Side-chain edits in a minibinder against ribonuclease P protein component 2

An arginine projects from a helix at the binding site of the target, ribonuclease P protein component 2 from Haloarcula marismortui. It lies between a largely uncharged helical patch and a strand bearing further arginines. All structures and binding effects described here were predicted by computation, and none was measured experimentally.

Target sequence: MKHLPKHLRPRWRYLAVGIETWPNASFGRRAFQREVWYAAQNLLGDTGSAETDMTVLQFHDYDGTAEAIVRTRRGQTNPARAALTCLDSVDDDDVRVRVRGISGTVRACEEKYIRGPPEFTEQRHVVFENADRSATVRPPRYDVETASDGAFVGATALDFR

Starting sequence of the 66-residue binder: DEELAEHLEYNFEKARESIKKARKRIKKIRERGSATKEDIIMLIVNIDKVDNSLYNALRALERYAQ

Modelled complex:
């Protein structure tokens, strides 16, 4: 039990989630919220789902990846995390959900666990600027304009030396 | 370098701890002969924690390799 009196302890916890999808998957916060409720009901039952009171507060879509902040009641983070981990589709689009971390405030959750657009997009631009196409050998079958930079890290270029 | 090695070891140790907790719970399930809902929830939680630790290690390696 925490040192603080009961009335001063936060009633909520905030889970930062990372979401991986197929490219061109398209769903928003409402669809994600609905699937979160379905996942909670499926795993926890009606009473358990109600106890978690899971609410999607933020949803950011970056095409092929997304991130969200989900609120749940204090003491319910384990069942909430389990339900999110079991979520495997939104509107018939396959997804992979990970809980990156849990914080007592939305601001702390954002600062620690919300990253914004995927780094592989910036990595692709940096690689072009930095490498200037010098020694990089194309990995098999990648089109630069369609390739997601993260999946095609330049480490494969060493294999064609 | 030393910073990357420390980061990888940290994440692998966290994964090892979560796997250990999951294995301990499996042992209790086998001794009892059944799994409770709490057992299932905690197995899922520990699996997700392992996944996060490995993901963090992978990201660190990808950044180092650029």
């Amino acid at each position: 039990m925490k040192h603080l009196p009961k009335h001063l302890r936060p009633r909520w916890r905030y889970l930062a989630v990372g979401i991986e999808t197929w490219p061109n998957a398209s769903f928003g916060r409402r669809a994600f919220q609905r699937e979160v409720w379905y996942a909670a009901q499926n795993l926890l039952g009606d009473t358990g789902s109600a106890e978690t009171d899971m609410t999607v507060l933020q949803f950011h879509d970056y095409d092929g990846t997304a991130e969200a902040i989900v609120r749940t009641r204090r003491g319910q983070t384990n069942p909430a995390r389990a339900a999110l981990t079991c979520l495997d589709s939104v509107d018939d689009d396959d997804v992979r959900v990970r809980v990156r971390g849990i914080s007592g405030t939305v601001r702390a959750c954002e600062e620690k666990y919300i990253r914004g657009p995927p780094e592989f997009t910036e990595q692709r631009h940096v690689v072009f600027e930095n490498a200037d196409r010098s020694a990089t050998v194309r990995p098999p079958r990648y089109d630069v304009e369609t390739a997601s930079d993260g999946a095609f890290v330049g480490a494969t270029a060493l294999d064609f030396r | 370098d030393e910073e990357l090695a420390e980061h990888l070891e940290y994440n692998f140790e966290k994964a090892r701890e979560s796997i250990k907790k999951a294995r301990k719970r499996i042992k209790k399930i086998r001794e009892r002969g059944s799994a409770t809902k709490e057992d299932i929830i905690m197995l899922i939680v520990n699996i997700d924690k392992v996944d996060n630790s490995l993901y963090n290690a992978l990201r660190a390696l990808e950044r180092y390799a650029q």

The starting binder engaged the target through its second helix. Binder I41, I44 and V45 covered a patch that included target L44, N78, A82 and T85. Further along, binder D48 formed a salt bridge with the helical arginine, target R81, and binder D51 paired with target R96 and R98. Each trial edited the parent, meaning the best design at that point, and was compared with it.

In trial 1, R16->E + I41->L + Y55->E + R63->K was expected to reduce affinity. Leucine at binder position 41 lost the isoleucine's contact with target L44 and reached F160 as the pose shifted. Binder Y55 had rested on target R98, whereas E55 paired with target R141 but lay near the like-charged E20. Position 16 made no lasting contact, and K63 only grazed target E119. Altered packing or charge repulsion could have been responsible, but neither was isolated, and the edits were dropped.

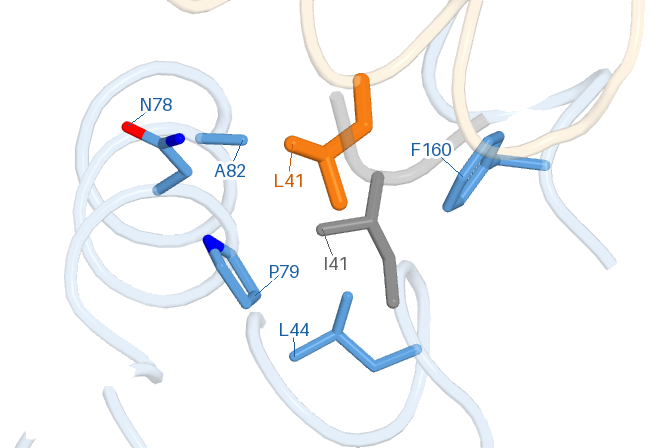
Binder edit I41->L, with the old side chain in gray, the new one in orange and target L44, N78, P79, A82 and F160 in blue. Dashes in these pictures mark polar contacts in a single prediction; the text goes by what most predictions agree on, which may be fewer bonds.

Trial 2 introduced N11->H + M42->E + D48->E + E62->K and left predicted affinity about the same. Binder E42 hydrogen-bonded to target N78, against which methionine had packed. The longer acid at position 48 kept the salt bridge to target R81 but left T85. In a shifted pose, position 62 moved from target V153 to T156, and binder H11 brushed target N130. Gains and losses may have cancelled, and the parent was retained.

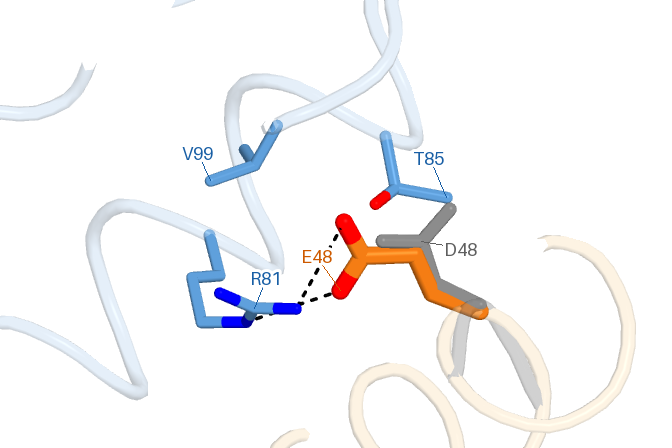
Binder edit D48->E with target R81, T85 and V99, the old binder superimposed on the new pose.

Trial 3 tested N56->E, which was expected to enhance affinity. The asparagine, in the later part of the second helix, had no stable partner, whereas the glutamate formed a salt bridge with target R115 as the pose adjusted. Its added reach and negative charge probably allowed the binder to use more of this basic surface. The design became the parent.

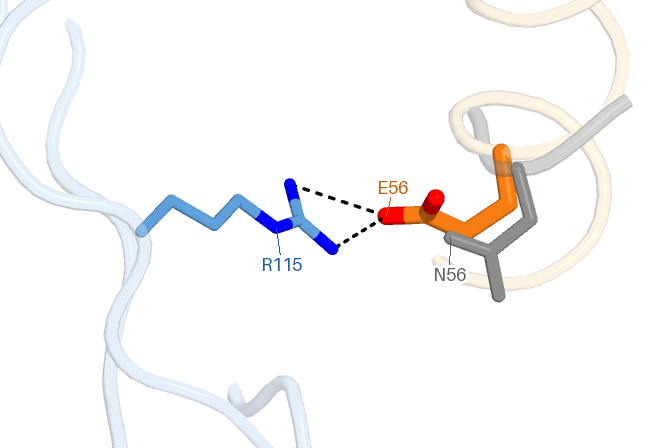
Binder edit N56->E with target R115.

For D51->W, in trial 4, the expectation was reduced affinity. The tryptophan lay against target R96, V97, R98, V144 and E145 and hydrogen-bonded to the E145 backbone, but the aspartate's salt bridges to R96 and R98 were gone and the binder moved. Broader contact apparently did not compensate for removing a compact acid from a pair of arginines. D51 was kept.

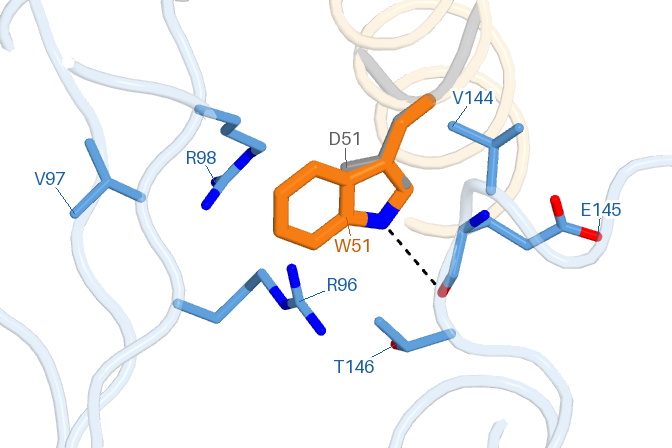
Binder edit D51->W with target R96, V97, R98, V144, E145 and T146, the old binder overlaid on the new pose.

The edit in trial 5, E62->K, was expected to enhance affinity. Neither the parent's glutamate nor the new lysine, near the end of the second helix, held a steady contact, so direct interactions did not explain the gain. The pose shifted, with binder D48 gaining a hydrogen bond to target T85 and binder I44 leaving target L43. K62 was carried forward alongside E56.

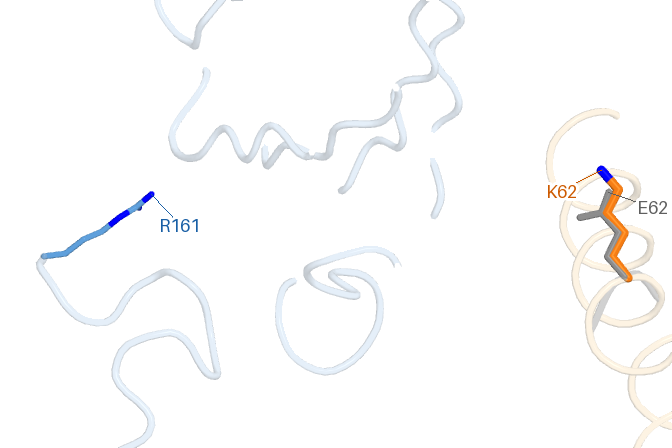
Binder edit E62->K with target R161.

Trial 6 combined M42->E + N52->Y + Y55->E + L61->V and was expected to reduce affinity greatly. Binder N52 had lightly touched target R98, V99 and R100, and the bulkier tyrosine settled on R100. Binder E55 gained a salt bridge to target R98 but replaced a hydrogen bond to target E20 with a close approach of like charges. E42 again bonded to target N78, and position 61 stayed out of contact. Elsewhere, binder I41 and I44 lost their packing against target P79 and C86, respectively. Changes along the strand may have displaced the helix, although no single edit could be blamed. The parent stood.

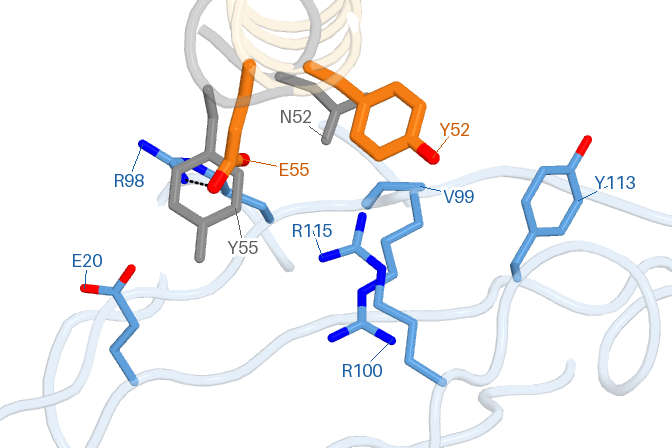
Binder edits Y55->E + N52->Y with target E20, R98, V99, R100, Y113 and R115.

In trial 7, K21->E + N46->L + D48->E + E56->D was expected to reduce affinity. Shortening the acid at position 56 turned its salt bridge with target R115 into a glancing contact. Binder E48 still paired with target R81 but traded a hydrogen bond to T85 for one to the V99 backbone. Positions 21 and 46 had no lasting partners, while binder I41 and I44 lost some packing. A penalty for losing the R115 bridge would fit trial 3, though the combination left this uncertain. The edits were discarded.

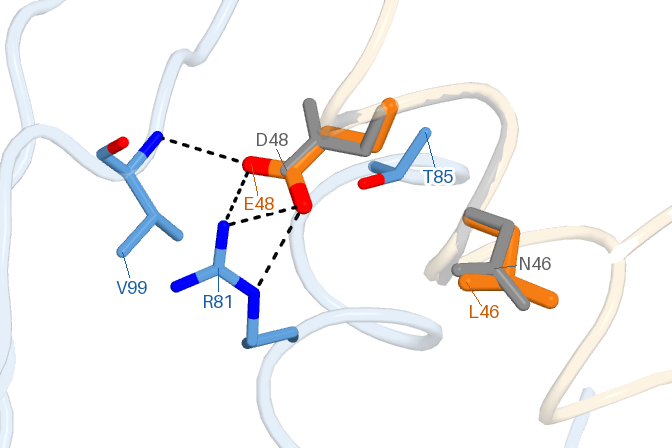
Binder edits D48->E + N46->L with target R81, T85 and V99, the old binder superimposed on the new pose.

Trial 8 made the edit K49->Y, with an expected reduction in affinity. The lysine had packed against target R81 despite their shared positive charge. Tyrosine removed that repulsion, hydrogen-bonded to R81 and reached target T146, so the local contacts did not account for the result. The ring may have forced a less favorable pose, since binder I41 left target P79 and binder R59 stopped packing against target R115. K49 remained.

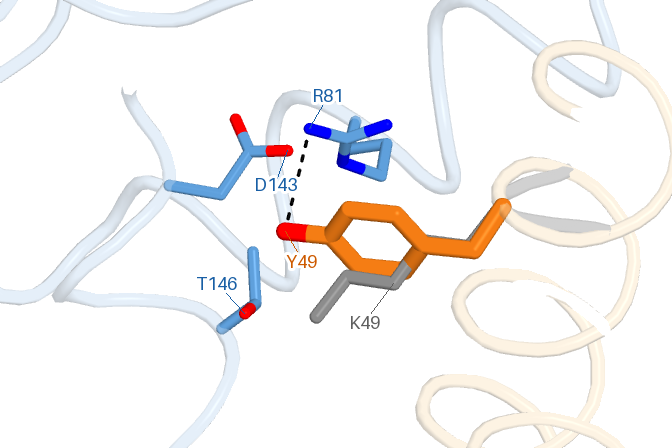
Binder edit K49->Y with target R81, D143 and T146, the old binder overlaid on the new pose.

V45->A, tested in trial 9, was expected to reduce affinity. The valine had fitted against target N78, R81 and A82, whereas alanine reached only N78, and neighboring binder I41 also lost target A82. The branched side chain probably filled space that a methyl group could not, and it was retained.

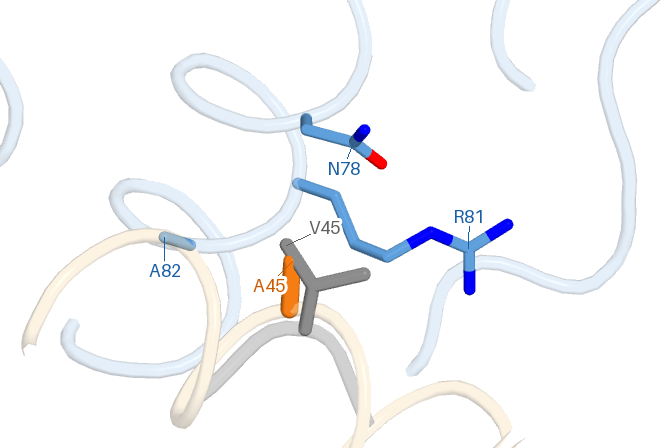
Binder edit V45->A with target N78, R81 and A82.

In trial 10, R25->Y was expected to have little effect on affinity. Neither side chain at this first-helix position engaged the target consistently, and the few contact changes elsewhere seemed to matter little on balance. The parent was unchanged.

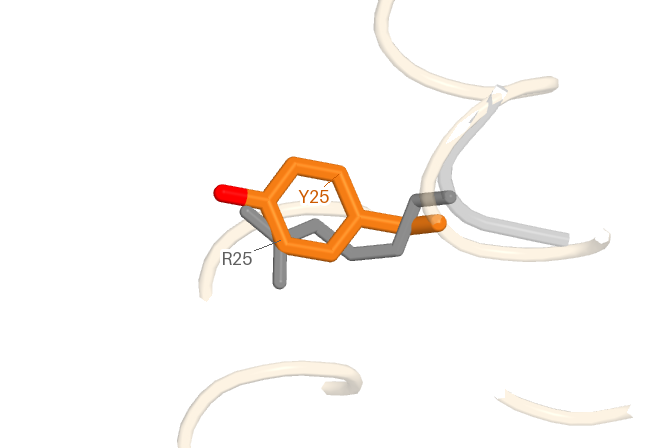
Binder edit R25->Y, with no target residue near enough to be drawn.

Trial 11 brought together H7->Y + S18->A + M42->E + D48->A, which was expected to enhance affinity. The binder adopted a different pose. A48 gave up the salt bridge to target R81 and the hydrogen bond to T85 but still packed against T85, while E42 replaced methionine packing with a hydrogen bond to target N78. In the first helix, Y7 grazed target Y142 and position 18 remained without a partner. Alanine favors helices, and its small size at position 48 may have let the binder seat better, but the contributions were not separated. The R81 salt bridge was evidently dispensable in this setting, and all four edits entered the parent.

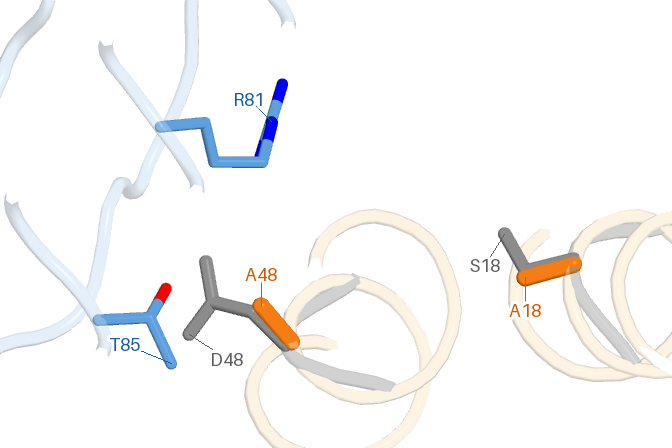
Binder edits D48->A + S18->A with target R81 and T85, the old binder superimposed on the new pose.

Trial 12 applied the reversion Y7->H, and predicted affinity was essentially unchanged. The faint contact with target Y142 disappeared, and binder Q66 gained a hydrogen bond to target S148 in a shifted pose. This suggested that the preceding gain came from among the other three edits. The parent kept Y7.

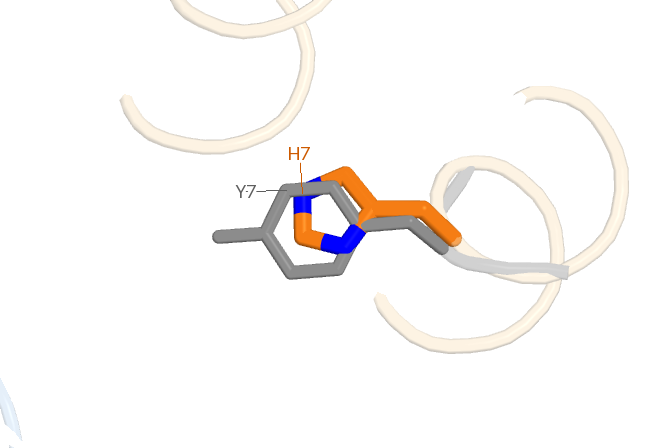
Binder edit Y7->H, the old binder overlaid on the new pose, with no target residue within drawing range.

With Y10->R, in trial 13, affinity was expected to stay about level. The first-helix tyrosine had no stable contact, and arginine only skimmed target T136, although the pose differed. Such marginal contact probably offered little, and the edit was not adopted.

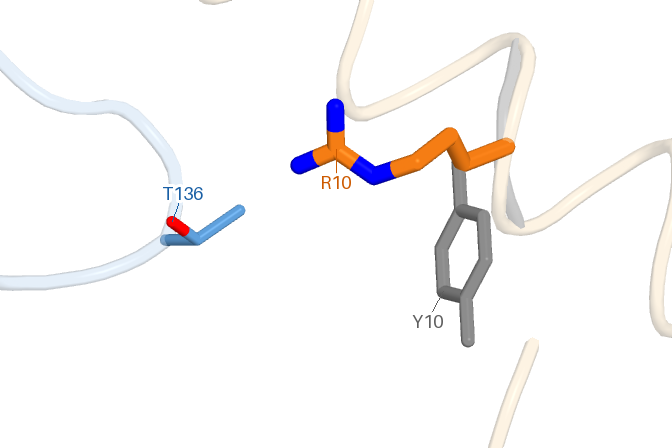
Binder edit Y10->R with target T136, the old binder superimposed on the new pose.

Trial 14 examined Y55->E alone, with no appreciable change in expected affinity. Tyrosine had hydrogen-bonded to target E20 and lain against E20 and R98. In a different pose, glutamate formed a salt bridge with R98 but sat close to the negative E20, so attraction and repulsion may have balanced. The losses in trials 1 and 6 thus more plausibly involved the accompanying edits, although those parents differed. Y55 stayed.

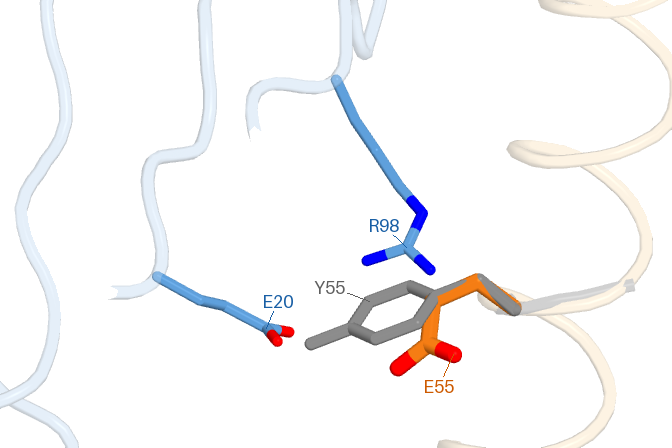
Binder edit Y55->E with target E20 and R98, the old binder overlaid on the new pose.

The best design came from trial 11 and carried H7->Y + S18->A + M42->E + D48->A + N56->E + E62->K. Together these edits were expected to enhance affinity greatly over the start, and the interface was modelled with confidence.

Final sequence: DEELAEYLEYNFEKAREAIKKARKRIKKIRERGSATKEDIIELIVNIAKVDNSLYEALRALKRYAQ

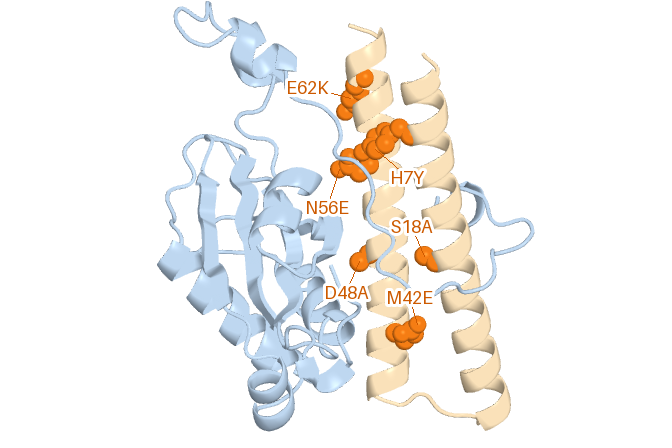
The whole final complex, with the target in pale blue, the binder in pale orange and side chains that differ from the start as orange spheres.

Overall, the predictions favored a binder helix with branched hydrophobic residues at positions 41, 44 and 45, covering the target patch around L44, N78, A82 and T85. They also favored acids facing the more distant target arginines: aspartate at 51 for R96 and R98, and glutamate at 56, long enough to reach R115. Alanine at 48 and a hydrogen-bonding glutamate at 42 were supported only as part of a combination, and lysine at 62 helped without a clear contact. Position 55 accepted tyrosine or glutamate, and single edits in the first helix made little difference. The predictions argued against shrinking V45 or placing large aromatic residues at 49 or 51 and, less certainly, against tyrosine at 52 or a shorter acid at 56.